Side-chain replacements in a minibinder against a bacterial DUF2442 domain

The surface that the binder covered on its target, a bacterial DUF2442 domain-containing protein, consisted largely of loops and short helical stretches, with exposed aromatic side chains beside acidic ones. The 92-residue binder met it through its second and third helices. All structures and effects on binding were computed, and none was tested experimentally.

Target sequence: MKKVISALANDDFTLELTFDDCSVRRFDVKPYLEKGIFTELKDLDYYKDFRIVFDTVQWRNGQDFAPETLYFESVEINMDALAEV

Starting binder: GNLDKEIKSIEDVLEELKYIKELLKKDKSKAKLAIYALIERVRYALYKNLDIEDQFEIRYYLKLKLYEAPEEEREKNLDKLIKIVEEIIKKQ

Modelled complex:
Amino acid sequence: MKKVISALANDDFTLELTFDDCSVRRFDVKPYLEKGIFTELKDLDYYKDFRIVFDTVQWRNGQDFAPETLYFESVEINMDALAEV
Amino acid sequence: GNLDKEIKSIEDVLEELKYIKELLKKDKSKAKLAIYALIERVRYALYKNLDIEDQFEIRYYLKLKLYEAPEEEREKNLDKLIKIVEEIIKKQ
């Protein structure tokens, strides 16, 4: 099962996630920002204030995503993409 | 149900919650450990079978209303979660 080791929340509402298999992936949060309590993530200060618990990202009021959501609905970041910074 | 059983469906989740309810009457420490293990054991079944809001509600209850909640609140909150899961199954 996949485990999130660390995360970076970008201002464009993407998460850059490192998983326990050493893969790095980018997950787009924008599709969820109008769904119930996930609307609170639109506040960038709130969105950037998370912790890693239960193998995933969790925000202050309990919002999280299943690690499977984060893994299977993200795109892998590769060396060529990183080199274009 | 038991800790070794693979959870593939939302009906499996309900069955396990009912097992944990009985366990809570007999051994509260073991019931808490079973709730903790269930958080991981349900991940794929929830992901494959439910929309994001139903997934979140079950994950939220397991973590914050059952595992992290005061011991005296666990049985009541477990009864509420069982009803939530039953309603999810009914609307499918």

Each variant was made from, and compared with, the best design up to that point, called the parent.

With E53A, R59Y and L64I, the predicted hold on the target loosened greatly, and no reliable pose emerged. Binder E53 and L64 had only grazed the target, whereas R59 had lain against target D64 and A66, forming a salt bridge with D64. Tyrosine cannot supply that charge, making R59Y the likeliest cause.

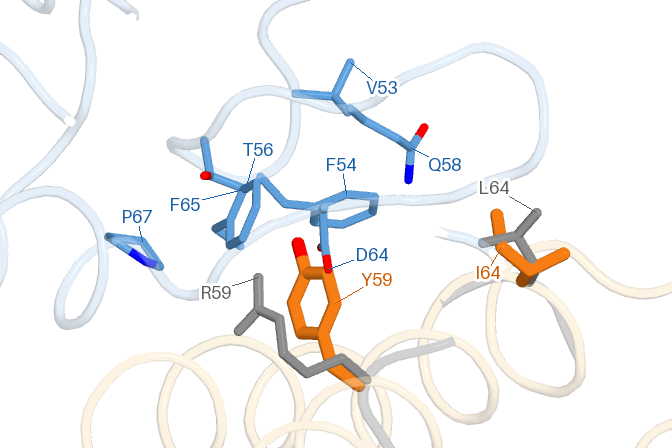
R59Y and L64I laid onto the parent's pose near target Q58, D64 and F65, with old side chains gray, new ones orange and target residues blue. Here and below, any dashes link polar atoms that lie close in one sampled model; a bond that most other predictions lack is treated as absent in the text.

As far as predicted binding went, F56T with L64N was beneficial, and this variant became the parent. Binder F56 had rested on target I37, F38, G62 and Q63. The smaller threonine still met F38 and Q63, and its hydroxyl allowed hydrogen bonding to the backbone and side chain of target D64. Binder N64 hydrogen-bonded to target Q58, as leucine could not, and binder E53 reached the backbone of target G36. Both replacements plausibly helped by giving polar groups a partner.

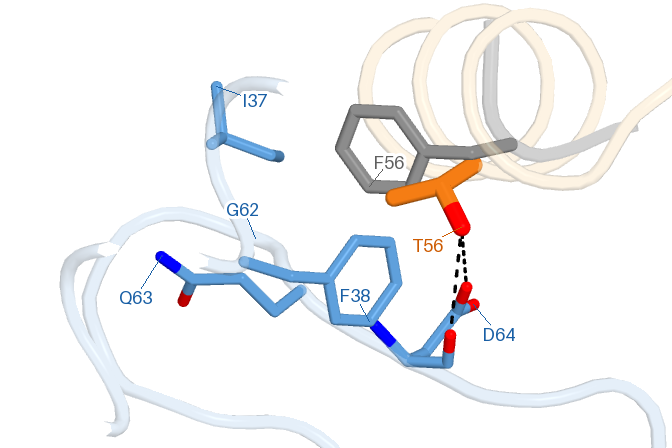
F56T beside target F38, Q63 and D64.

Relative to the parent, V42G, K80E and K91R gave a better predicted binder and were carried forward. Position 42 lay in the second helix and the others in the fourth. None touched the target steadily before or after, so the contacts did not explain the gain.

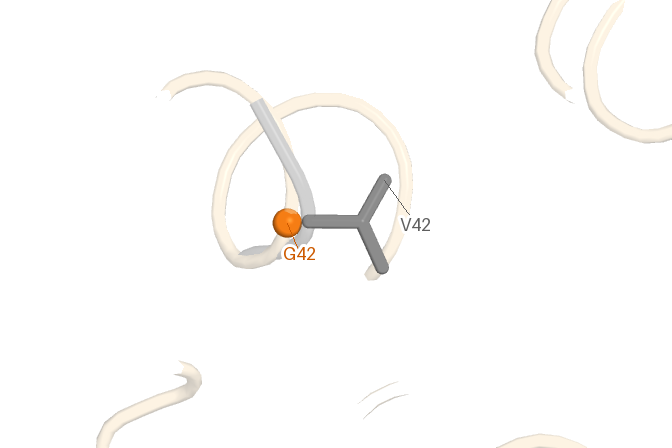
V42G, with no target residue close enough to be drawn.

Introduced into the parent, Y36K and A37S tightened modeled binding and were kept. In the second helix, Y36 had leaned on target F54, which lysine only brushed; position 37 made no steady contact. Binder E40 also ceased to sit near the like-charged target D55, so reduced repulsion may have outweighed the lost packing.

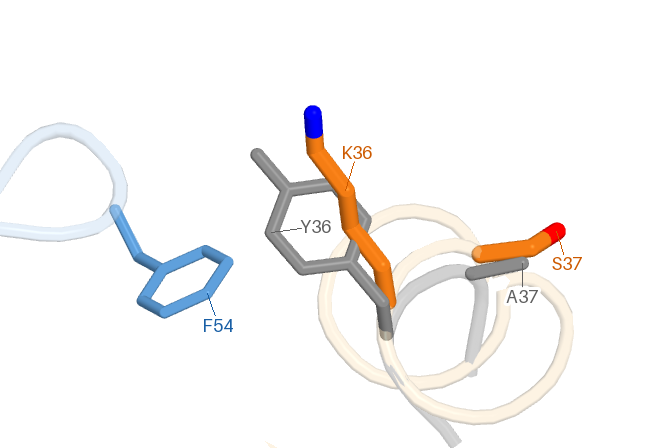
Y36K and A37S near target F54.

A variant carrying D4N and Y19F was probably indistinguishable from the parent in predicted binding and was not retained. Neither position, one in the opening loop and one in the first helix, had steady contact with the target in either design.

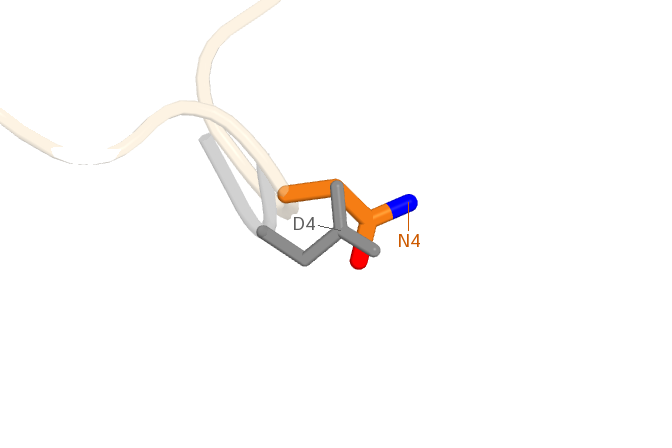
D4N, with no target residue within drawing range.

With I39L and R43T, the modeled hold loosened. Leucine met target F54 as isoleucine had. Binder R43, in the second helix, had reached target M1 and P67 and paired with D55; the short, neutral threonine instead hydrogen-bonded to target E68. Binder T56 also lost its hydrogen bonds to target D64. New contacts elsewhere apparently did not make up for these losses.

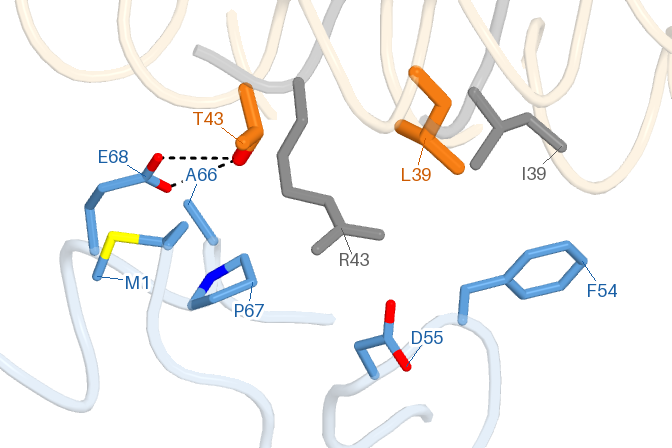
R43T and I39L near target M1, F54, D55 and E68.

For predicted binding, L24N with K36Y was detrimental. Position 24, in the first helix, made no steady contact. The restored tyrosine lay on target F54 again, but binder E40 returned to the vicinity of target D55 and binder T56 lost its hydrogen bonds to target D64. Together with the earlier Y36K result, this suggested that lysine suited position 36 better, although neither replacement was made alone.

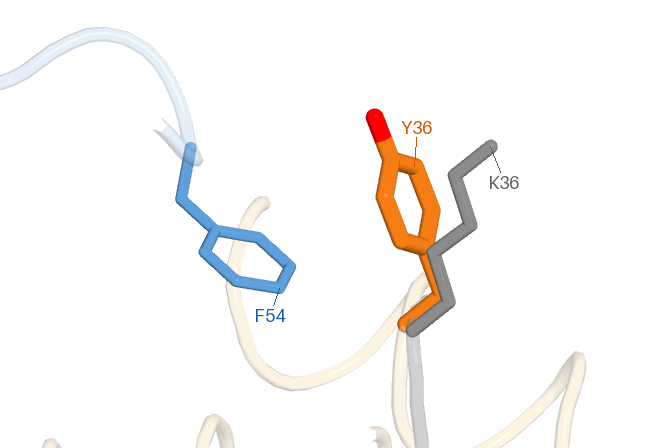
K36Y beside target F54.

Compared with the parent, T56F and A69G yielded a far poorer predicted binder. Position 69, in a loop, had no steady contact. Phenylalanine covered target I37, F38, G62 and Q63 but could not hydrogen-bond to D64, and binder I52 slipped off target F38. This reinforced the inference that the pocket favored threonine over a bulky ring.

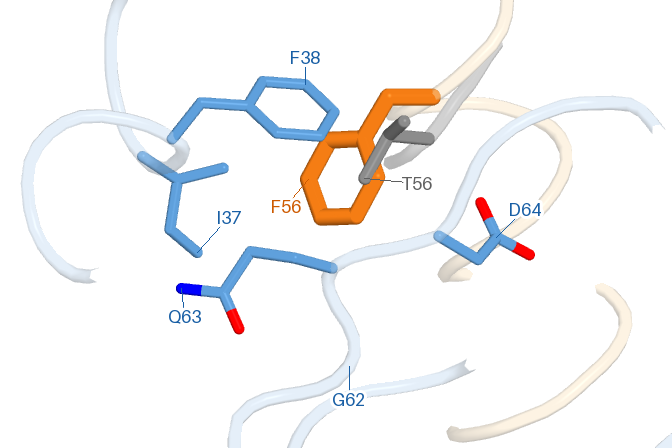
T56F among target I37, F38, Q63 and D64.

Built into the parent, K63R and E68P greatly loosened modeled binding. Arginine preserved the lysine's contact with target F54 and its salt bridge to target D64. Proline removed the salt bridge from binder E68 to target R51 and may have distorted the end of the third helix, making it the stronger suspect. Binder T56 again lost its hydrogen bonds.

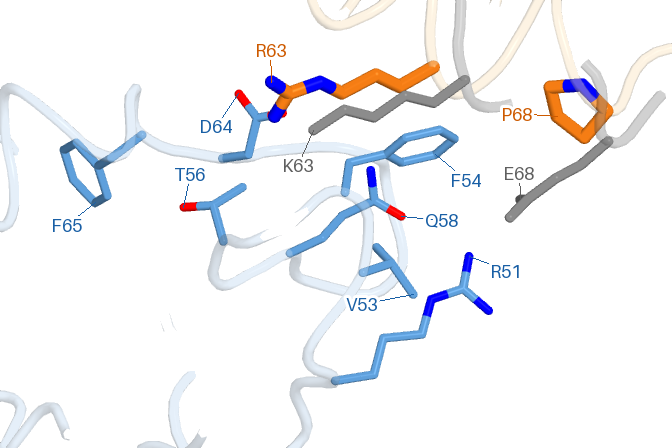
K63R and E68P near target R51, F54 and D64.

The combination of Y47F and R59K was predicted to bind far more weakly than the parent, with no dependable pose. Binder Y47 had lain across target A66, E68 and T69. Both replacements were conservative, so the tyrosine hydroxyl, or arginine's reach and broad charged group at target D64, may have been needed; the variant could not separate the two.

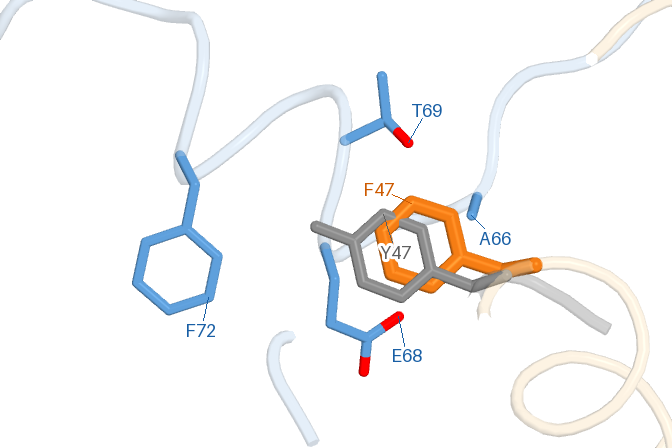
Y47F near target A66, E68 and T69.

With I39S, Q55E and T56S, the computed hold slackened sharply, and the complex could not be modeled with confidence. Serine shortened the side chain that had met target F54 and, at position 56, kept the hydroxyl but lacked threonine's methyl for packing. Binder Q55 had only skimmed target A66, but glutamate added negative charge near an acidic surface. Any of these could have contributed.

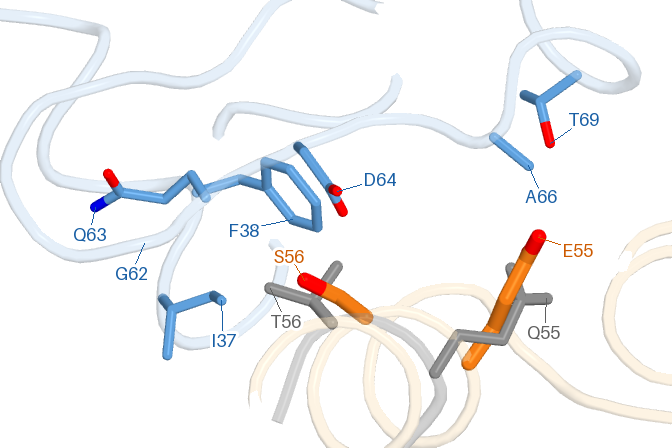
T56S and Q55E near target F38, D64 and A66.

In terms of predicted binding, R43E with E53D was strongly detrimental. The charge reversal removed the salt bridge to target D55 and placed a carboxylate near target E68, where repulsion would be expected. The shorter aspartate at binder position 53 hardly reached target K35 and lost the hydrogen bond to the G36 backbone. Binder T56 also lost its bonds to target D64.

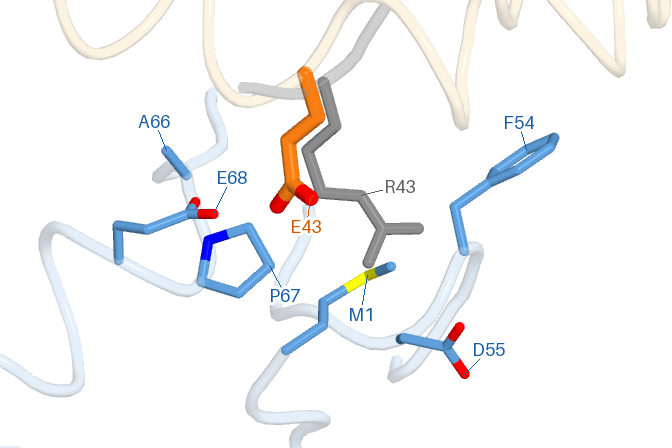
R43E near target D55, P67 and E68.

Relative to the parent, Y44N and E68V made a much poorer binder in the model. Binder Y44 had rested on target E68, which asparagine scarcely reached. Valine at binder position 68 could not pair with target R51, and binder T56 and N64 lost their hydrogen bonds. Since valine, unlike proline, would not kink the helix, the missing salt bridge offered an explanation common to both variants.

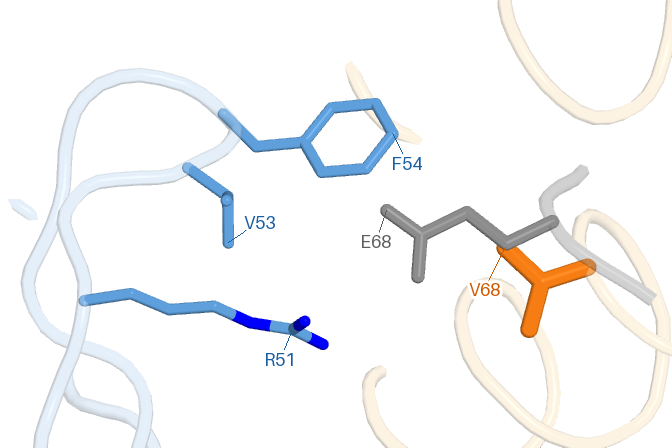
E68V near target R51, V53 and F54.

Placed in the parent, E53D and R59V greatly weakened predicted binding and left no credible pose. Aspartate shortened the binder's reach toward target K35 and G36, and valine offered no charge for target D64. Tyrosine, lysine and valine at position 59 had now each accompanied loss of the pose, pointing to a need for arginine, though always alongside other replacements.

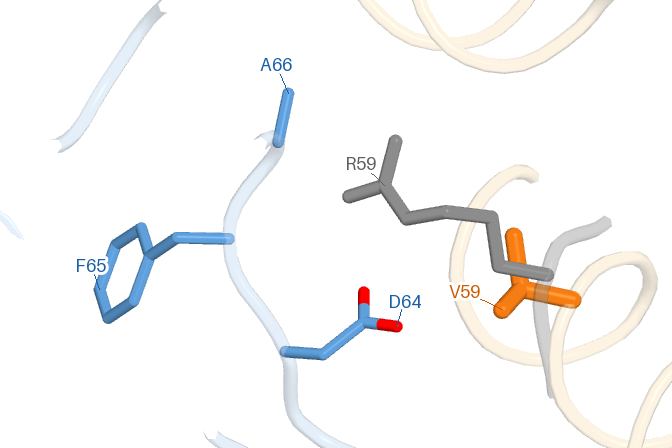
R59V near target D64, F65 and A66.

The variant with I39S, R43K and I52S was modeled as far looser than the parent. Binder S39 no longer reached target F54, and S52 kept target Y32 and F38 but lost F65. Binder K43 touched target M1 without bridging to D55, so a positive charge alone did not reproduce arginine's contacts. Thinner packing on the aromatic residues probably added to the loss.

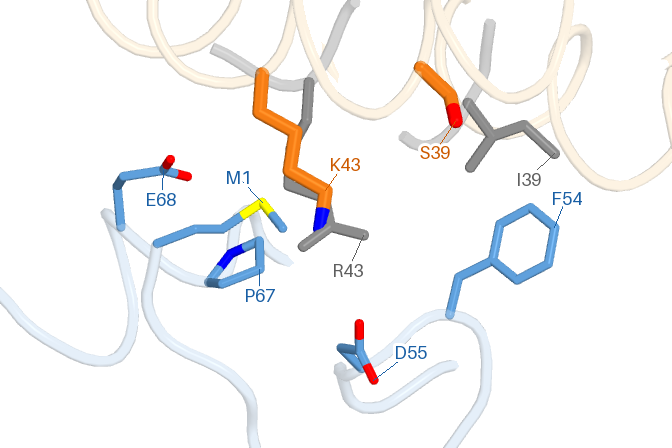
R43K and I39S near target M1, F54 and D55.

With Y47V and K63Y, the predicted hold loosened. Valine only grazed target A66 and T69, where the ring had lain flush. Tyrosine at position 63 still met target F54 but gave up the salt bridge to target D64, and binder I39 came off F54. The few contacts gained elsewhere seemingly did not compensate.

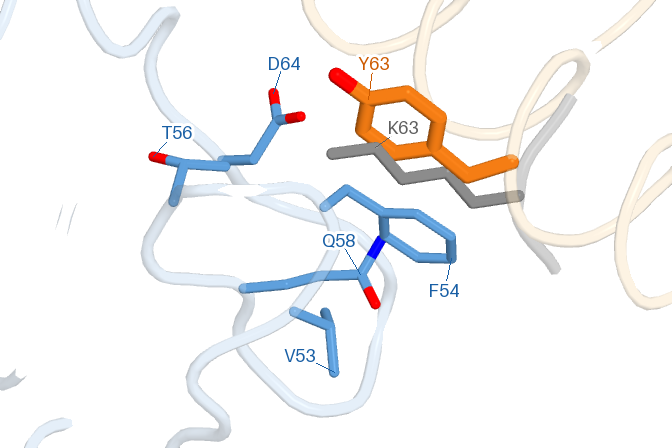
K63Y near target F54 and D64.

As far as modeled binding went, E53W with Y60T was highly detrimental. Tryptophan lay against target K35 and F38 but lost the hydrogen bond to the G36 backbone. Threonine hydrogen-bonded to the backbone of target G62 but left N61 uncovered, and binder T56 lost its bond to the side chain of target D64. The new contacts appeared to be poor substitutes for the old.

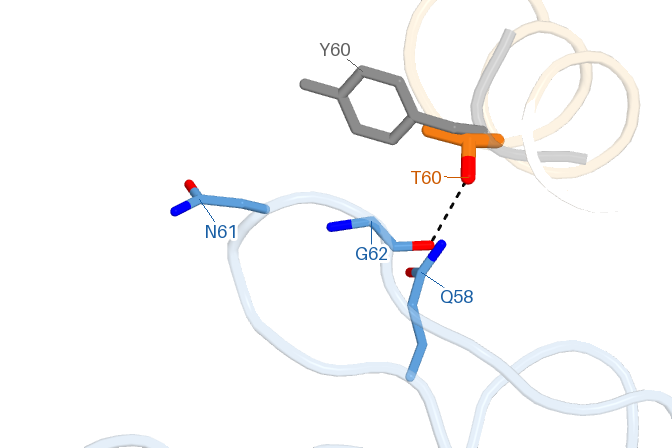
Y60T beside target N61 and G62.

The best design overall carried Y36K, A37S, V42G, F56T, L64N, K80E and K91R. It was predicted to bind far better than the starting design, with a confidently modeled interface.

Final binder: GNLDKEIKSIEDVLEELKYIKELLKKDKSKAKLAIKSLIERGRYALYKNLDIEDQTEIRYYLKNKLYEAPEEEREKNLDELIKIVEEIIKRQ

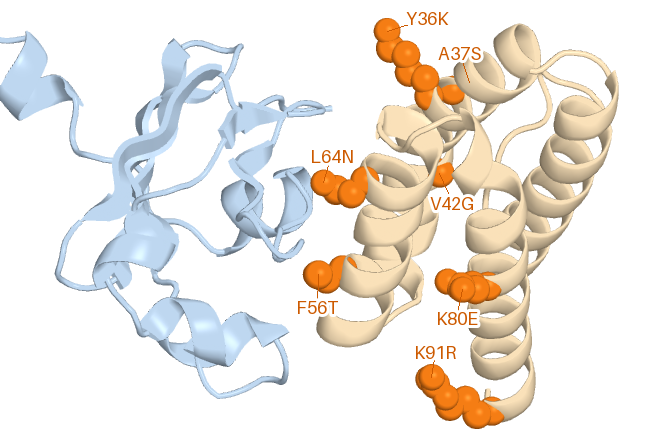
The final complex, with the target pale blue, the binder pale orange and side chains that differ from the start as orange spheres.

Because replacements were made in groups, the preferences at single positions remained inferences. The predictions favored a binder that surrounded target D64 with partners: arginine at 59, a positive side chain at 63 and threonine at 56, whose hydrogen bonds were lost in many poorer variants. Further out, they favored binder R43 against target D55, binder E68 against target R51, binder N64 at target Q58 and binder E53 at the target G36 backbone. Nonpolar packing came from binder I39 and Y67 on target F54, from binder I52 on target Y32, F38 and F65, and from binder tyrosines 44, 47 and 60 along the rim. At position 36, lysine appeared preferable to tyrosine. The predictions argued against replacing either R43 or R59, even with lysine, and against a bulky ring at 56, negative charge facing the target's acidic residues, and shortening the side chains that covered its aromatic ones.